Interviewer: A methionine sits on a loop of CcmA, a Bacteroidota protein involved in cell shape, just beyond the strand that our minibinder pairs with.

The target is: MRNSKSKSKSDHSIESQPIDTVIGTDILFKGDIRGESIIRVDGTVEGNLSLSKGIVVGEKAKVTGNLKSDRIIIYGSISGDIECKELNIKSSGTVNGNIQADNVEIEMGGKYNGNLSMQPSPPLHRQKTKKTAESNG

The starting binder is: GEVTIDEVLEEAKKMGLESIKISRKPKDGKKYYELKLFDEKPKDKKGKKKRKTYKEFRYYEKDEDEDGIQKLLEKMLAFLKKNQ

Folding the sequences together gives this model.
């Protein structure tokens, strides 16, 4: 069946797509969450989030740990590193940590402290760097 | 010395601009960085706002030793300070 117009569902904003997982406002979650869907966090998370389709961090949310996704929208607070394709820091959002992304948008009022890198990340098993600085000489 | 994203954001905020977008375009063999500042436009009669690019700079990658994002930040900060 050749029906090329059946893909008119929005593919621009993850906020218009179904969200499979929600961490509610009064929740403290300690641990890692991995998946291939979209998560919305409105509570507190201590750990890493790796959800390939999207991560939405709500205005009251605080996440301490690393985030990995295709698209990440930040209304709340992040302390940790972010790896994604598209990052949007809203006017209420704050990010402290390093960002690796292809696109980053920050609304006025949004805050970002850390290094931004847009160079392609090396493949996991192809990079063997051990030149980590040690002060032992 | 080094120009930070926060410095550019502070100057853009003074001018009432809406947002900043930094992008690496595209992966089809041509690589360049793009930095855009967007301005808020008045809403039309239907209440829809269409943001407008206030200023953009592009930096085409040549060697891996150049920090393209830093170059764009430097250019934009200088532009904003001159156009107060």
């Amino acid at each position: 069946m050749r029906n090329s117009k059946s893909k008119s569902k929005s593919d621009h904003s993850i906020e218009s797509q179904p969200i499979d997982t929600v961490i509610g406002t009064d929740i403290l979650f300690k641990g890692d969450i991995r998946g291939e869907s979209i998560i919305r966090v409105d509570g507190t998370v201590e750990g890493n989030l790796s959800l390939s389709k999207g991560i939405v961090v709500g205005e009251k949310a605080k996440v301490t740990g690393n985030l990995k996704s295709d698209r990440i929208i930040i209304y709340g607070s992040i302390s940790g590193d972010i790896e994604c394709k598209e990052l949007n820091i809203k006017s209420s959002g704050t990010v402290n940590g390093n960002i690796q992304a292809d696109n980053v948008e920050i609304e006025m009022g949004g805050k970002y402290n850390g290094n931004l890198s847009m160079q392609p990340s090396p493949p996991l098993h192809r990079q063997k760097t051990k030149k980590t600085a040690e002060s032992n000489g | 010395g080094e120009v930070t994203i926060d410095e550019v954001l502070e100057e853009a905020k003074k001018m009432g601009l809406e947002s900043i977008k930094i992008s690496r375009k595209p992966k089809d063999g041509k690589k360049y960085y793009e930095l855009k500042l967007f301005d808020e436009k008045p809403k039309d009669k239907k209440g829809k706002k269409k943001r407008k690019t206030y200023k953009e700079f592009r930096y085409y990658e040549k060697d891996e030793d150049e920090d393209g994002i830093q170059k764009l930040l430097e250019k934009m900060l200088a532009f904003l300070k001159k156009n107060q």

How do they meet?

Designer: Binder residues E18 to R24 pair backbone to backbone with the target, from that methionine, M108, to D102, while two helices add nonpolar contacts. Every structure and outcome here is computed, with nothing measured. Residues numbered above 100 are the target's, and the rest are the binder's unless specified. Each variant is compared with the parent, the best design so far.

Interviewer: What about D6→S, S23→R and E66→D?

Designer: D6 grazes Y112, S23 hydrogen-bonds to N103, and E66 brushes Q119. Predicted affinity is about unchanged, so the parent stays. S6 bonds to Y112's backbone and D66 makes a backbone bond with Q119, but R23 merely rests against N103, and S19 leaves E107. Gains and losses may cancel.

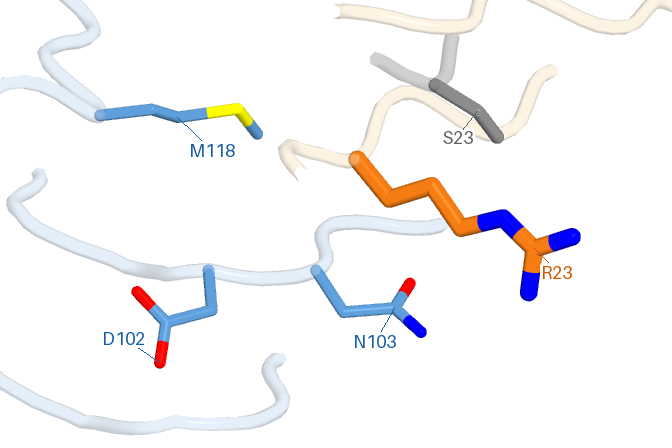
S23→R near target D102, N103 and M118, with the old side chain gray, the new orange and target residues blue. Here and below, any dashes link polar atoms that lie close in one sampled model; only those that persist from model to model count as bonds in the text.

Interviewer: And D6→I, L17→I and F38→H?

Designer: The originals lightly touch Y112, M108 and E105, respectively. The variant ranks worse. I6 lies against Y112, and M108 exchanges A12 for K13 as a partner, neither of which clearly explains the decline.

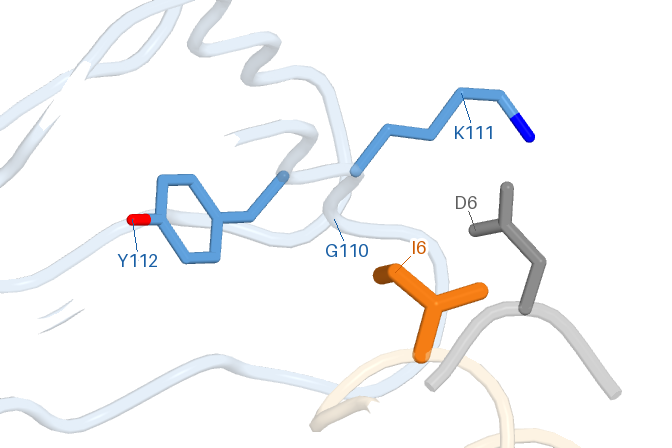
D6→I near target G110, K111 and Y112.

Interviewer: What happens with I5→S, L9→Q and R24→Q?

Designer: I5 contacts Y112 and L116, and L9 contacts I106 and M108. R24 bonds to the backbones of D102 and M118 and lies against M118 and P120. Predicted affinity falls sharply, and no reliable binding arrangement emerges. Stripping nonpolar side chains from the helix is a plausible cause, though R24→Q may contribute.

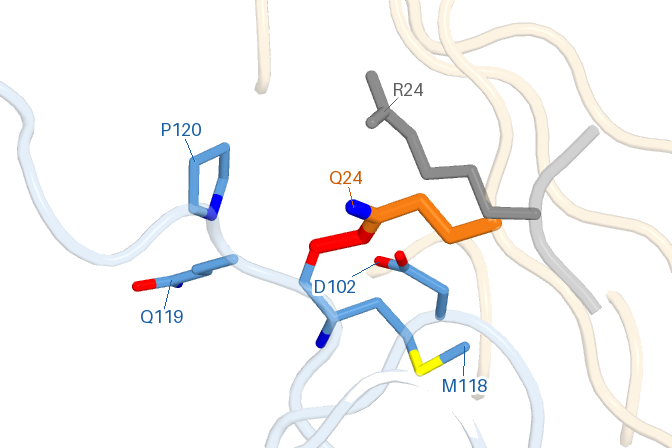
R24→Q near target D102, M118, Q119 and P120.

Interviewer: How about A12→R, L17→M and I20→R?

Designer: A12 sits against M108, L17 grazes it, and I20 meets I106 through both backbone and side chain. This ranks far worse. The binder cannot be placed with confidence, perhaps because two long, charged side chains crowd a nonpolar patch.

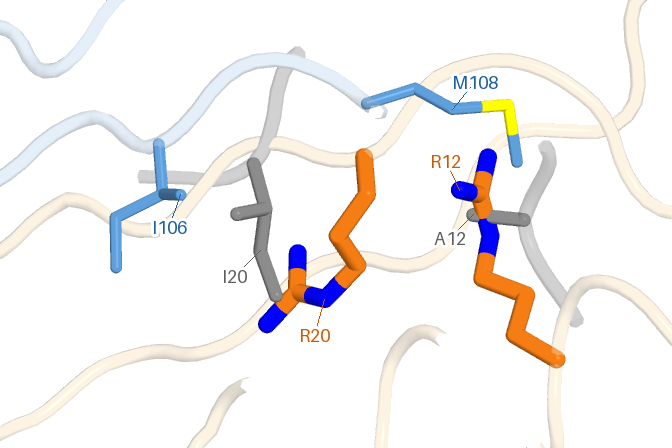
I20→R and A12→R near target I106 and M108.

Interviewer: And S23→A, K25→I and E61→V?

Designer: S23 bonds to N103, K25 brushes it, and E61 brushes Q119. The ranking hardly moves, and the parent stays. A23 still touches N103, while I25 and V61 have no stable contact. The serine's hydrogen bond appears dispensable.

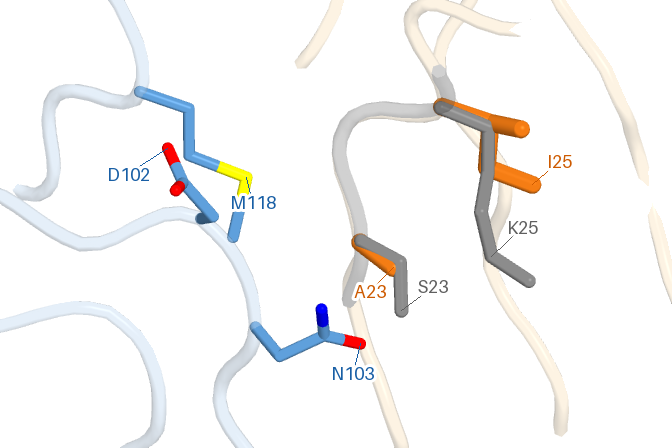
S23→A and K25→I near target D102, N103 and M118.

Interviewer: What comes of D6→I, I20→W and K21→N?

Designer: D6 skims Y112, I20 pairs with and leans on I106, and K21 lies against E105. Predicted affinity falls steeply. I6 meets Y112 and N113, W20 keeps both links to I106, and N21 bonds to N103, but S19 loses E105 and E107. Tryptophan's bulk may disturb the strand, or the shorter asparagine may leave E105 poorly partnered.

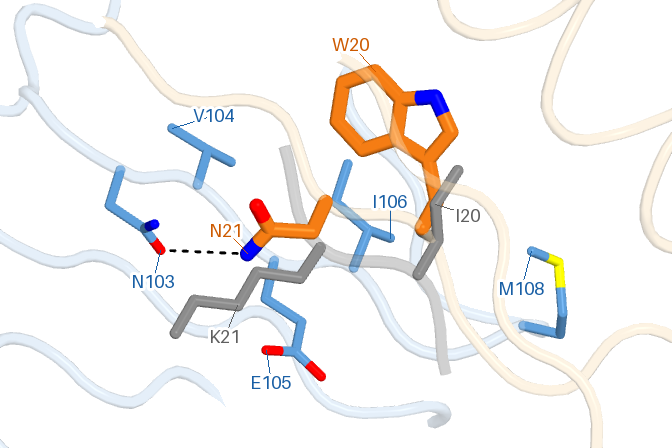
I20→W and K21→N near target N103, E105, I106 and M108.

Interviewer: What do D6→N, K21→R and K31→Y do?

Designer: D6 grazes Y112, K21 lies against E105, and K31 has no lasting target contact. The combination is expected to enhance affinity and becomes the parent. N6 bonds to Y112's backbone, while R21 reaches N103 and forms a salt bridge with E105. Y31 remains unengaged. Arginine's broad, positive tip probably suits this polar, acidic face, but its effect isn't isolated.

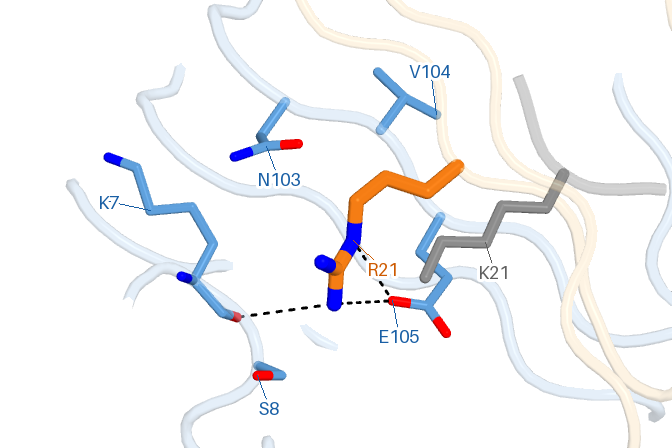
K21→R near target N103, V104 and E105.

Interviewer: How about I5→M, L9→F and I22→V?

Designer: I5 covers Y112 and L116, and L9 covers I106 and M108. I22 pairs with V104's backbone and nestles against L116 and M118. The variant ranks far worse. V22 retains those contacts and F9 adds E107, but M5 abandons both its partners for I106. Uncovering Y112 and L116 may be the main cost. All three replacements are nonpolar, so shape seems to matter too.

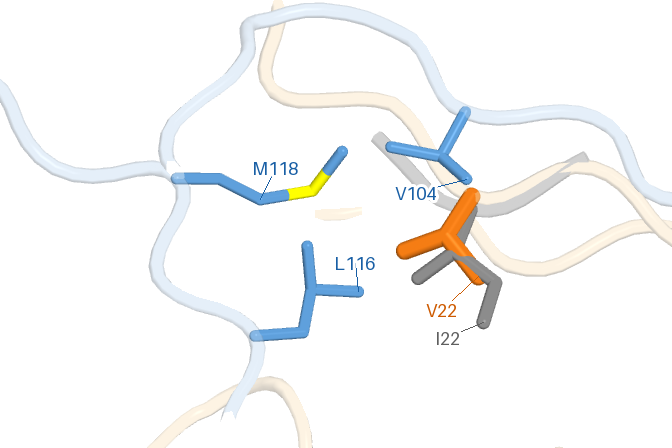
I22→V near target V104, L116 and M118.

Interviewer: And S23→G, R24→H and L37→Y?

Designer: S23 bonds to N103, R24 pairs with D102 and rests on M118 and P120, and L37 brushes M108. Together the substitutions are expected to reduce affinity. The binder shifts: G23 makes only glancing contacts, H24 misses P120, and Y37 is unengaged. I20's side chain leaves I106, R21 bonds to N103, and K36 replaces R51 in a salt bridge with E105. A flexible glycine beside a shorter side chain may loosen this end of the strand.

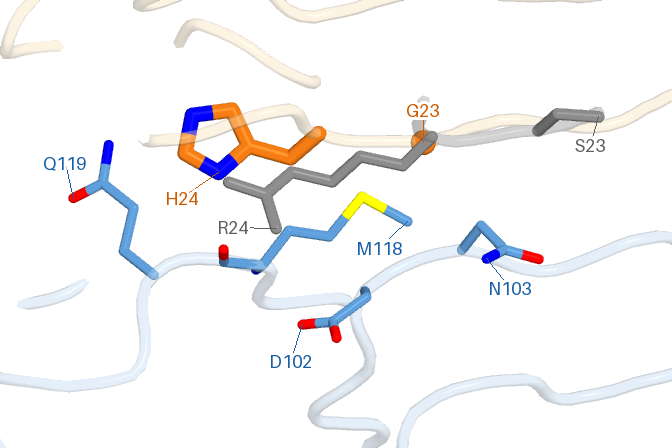
R24→H and S23→G near target D102, N103, M118 and Q119, with the old binder overlaid on the new pose.

Interviewer: What about L17→W, S23→N and R51→S?

Designer: L17 grazes M108, S23 bonds to N103, and R51 forms its salt bridge with E105. Here predicted affinity falls a long way. W17 still only grazes M108, N23 keeps the bond to N103, R24 gains Q119, and S51 loses the bridge. That loss could contribute, but the contacts don't account for so large a drop.

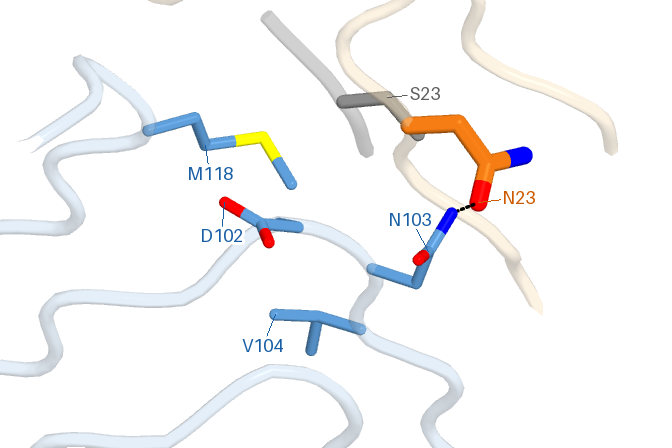
S23→N near target D102, N103, V104 and M118.

Interviewer: What happens with L17→A, S19→A and R51→N?

Designer: L17 and R51 sit as just described, while S19 bonds to E105 and touches E107. This ranks about the same, so the parent stays. The binder shifts, both alanines make only light contact, N51 has no bridge, and I20's side chain leaves I106. Since the bridge can go here without evident cost, its loss alone is unlikely to explain the previous variant.

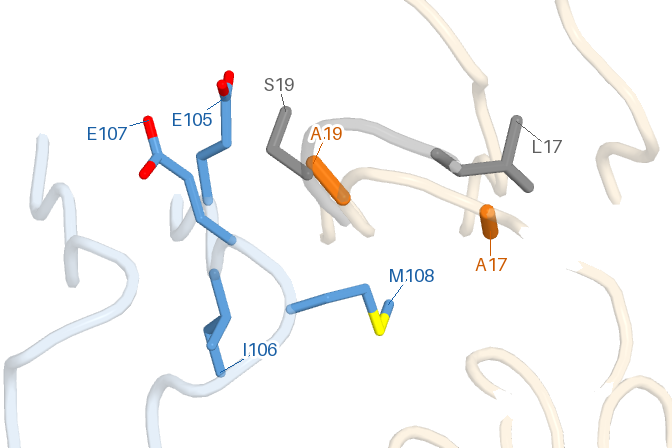
S19→A and L17→A near target E105, I106, E107 and M108.

Interviewer: And L9→T, L17→F and Y31→K?

Designer: L9 lies on I106 and M108, L17 skims M108, and Y31 has no regular partner. Predicted affinity holds level, and nothing is carried forward. T9 keeps only M108, while F17 and K31 behave like their predecessors. I20's side chain again leaves I106, but E10 gains a salt bridge with K111, which may compensate.

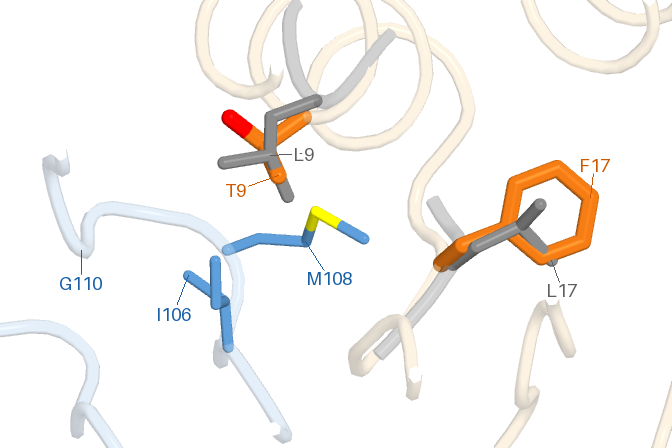
L9→T and L17→F near target I106, M108 and G110.

Interviewer: What do L9→F, R24→M and I69→A do?

Designer: L9 meets I106 and M108, R24 meets D102, M118 and P120, and I69, on the second helix, covers L116 and M118. The variant ranks worse. In a shifted arrangement, F9 adds E107, M24 adds Q119 and I5 adds I106, but A69 no longer reaches L116. Exposing that leucine may outweigh the additions, although F9, present in another poor variant, is also suspect.

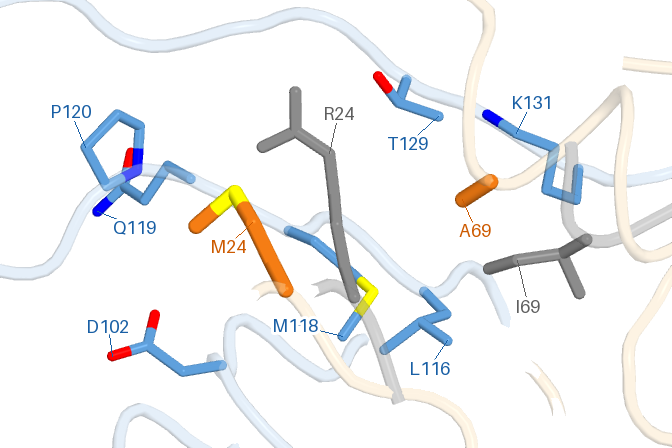
R24→M and I69→A near target D102, L116, M118, Q119 and P120.

Interviewer: How about I20→M, D63→P and E64→G?

Designer: I20 meets I106 through backbone and side chain, while the loop residues D63 and E64 have no stable target contact. Predicted affinity rises, and this becomes the parent. M20 keeps only the backbone bond, and P63 and G64 remain unengaged, yet Y33 and E61 now hydrogen-bond to Q119. Proline and glycine may reshape the loop to allow this, though no single substitution can take the credit.

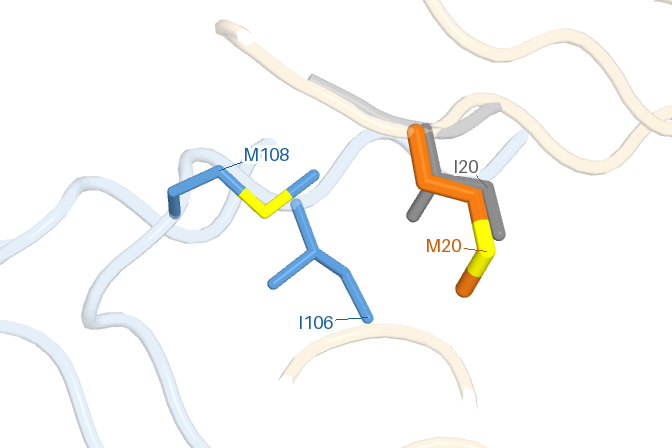
I20→M near target I106 and M108.

Interviewer: And K43→L, K46→N and E74→K?

Designer: Neither the two loop lysines nor E74, on the second helix, consistently touches the target. The ranking is essentially unchanged, and the parent stays. The replacements make no lasting contact either, which probably explains it.

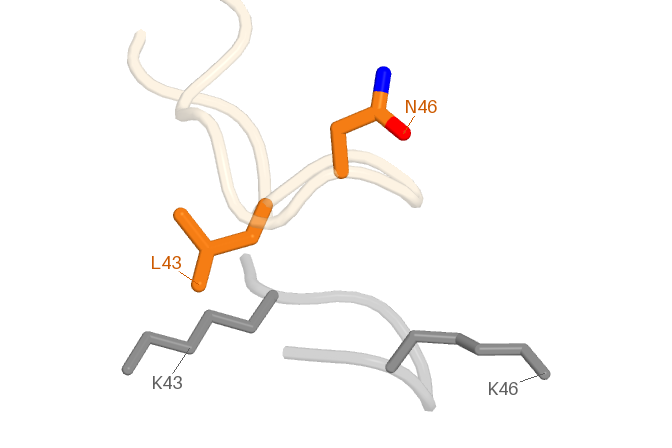
K43→L and K46→N, with the old binder overlaid on the new pose and no target residue near enough to draw.

Interviewer: What about G1→S, A12→G and E18→K?

Designer: G1 is unengaged, A12 sits against M108, and E18 pairs with that residue's backbone. Affinity is expected to stay about the same, so these aren't kept. S1 remains free, G12 only brushes M108, and R21 leaves N103. K18 preserves the backbone bond, which likely explains why reversing the charge is tolerated.

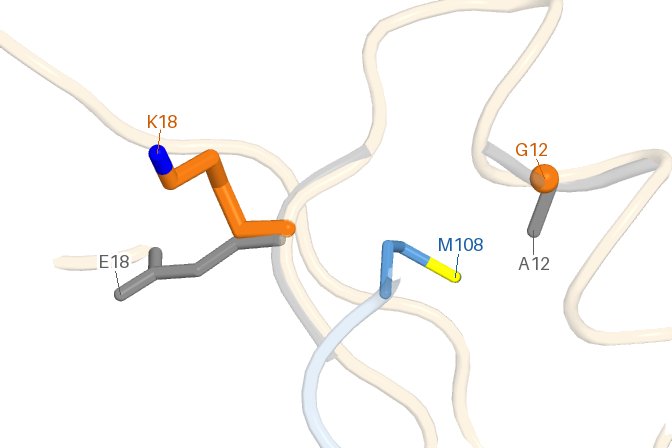
E18→K and A12→G near target M108, with the old binder overlaid on the new pose.

Interviewer: Which design ranks best overall?

Designer: The one carrying D6→N, I20→M, K21→R, K31→Y, D63→P and E64→G. It ranks better than the start, and its interface is confidently predicted.

Its sequence is: GEVTINEVLEEAKKMGLESMRISRKPKDGKYYYELKLFDEKPKDKKGKKKRKTYKEFRYYEKPGDEDGIQKLLEKMLAFLKKNQ

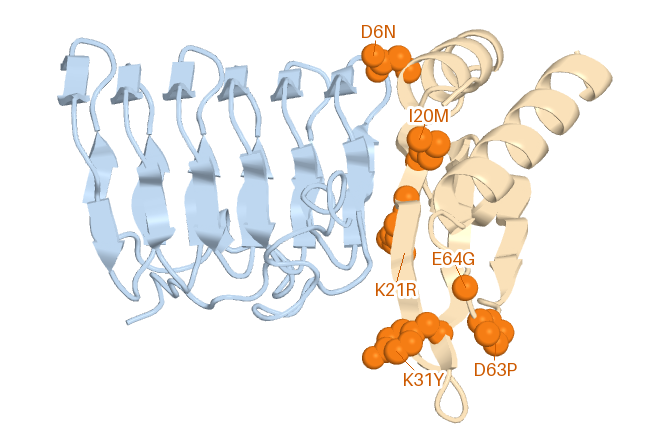
The whole final complex, with the target pale blue, the binder pale orange and side chains that differ from the start as orange spheres.

Interviewer: So what does this target want from a binder?

Designer: The predictions favor a strand whose backbone at positions 18, 20, 22 and 24 pairs with target M108, I106, V104 and D102. Around it they favor well-fitted nonpolar side chains: I5 on Y112 and L116, L9 on I106 and M108, and I22 and I69 on L116 and M118. Polar partners complete the interface, with N6 at Y112 and N113, R21 over N103 and E105, R24 along M118, and Y33 and E61 at Q119. Position 20 accepts isoleucine or methionine, while 18, 19 and 23 allow some side-chain variation.

They disfavor arginine or tryptophan at 20, and variants that uncover L116, put phenylalanine at 9 or replace R24. Because the substitutions come in groups, each of these preferences remains an inference.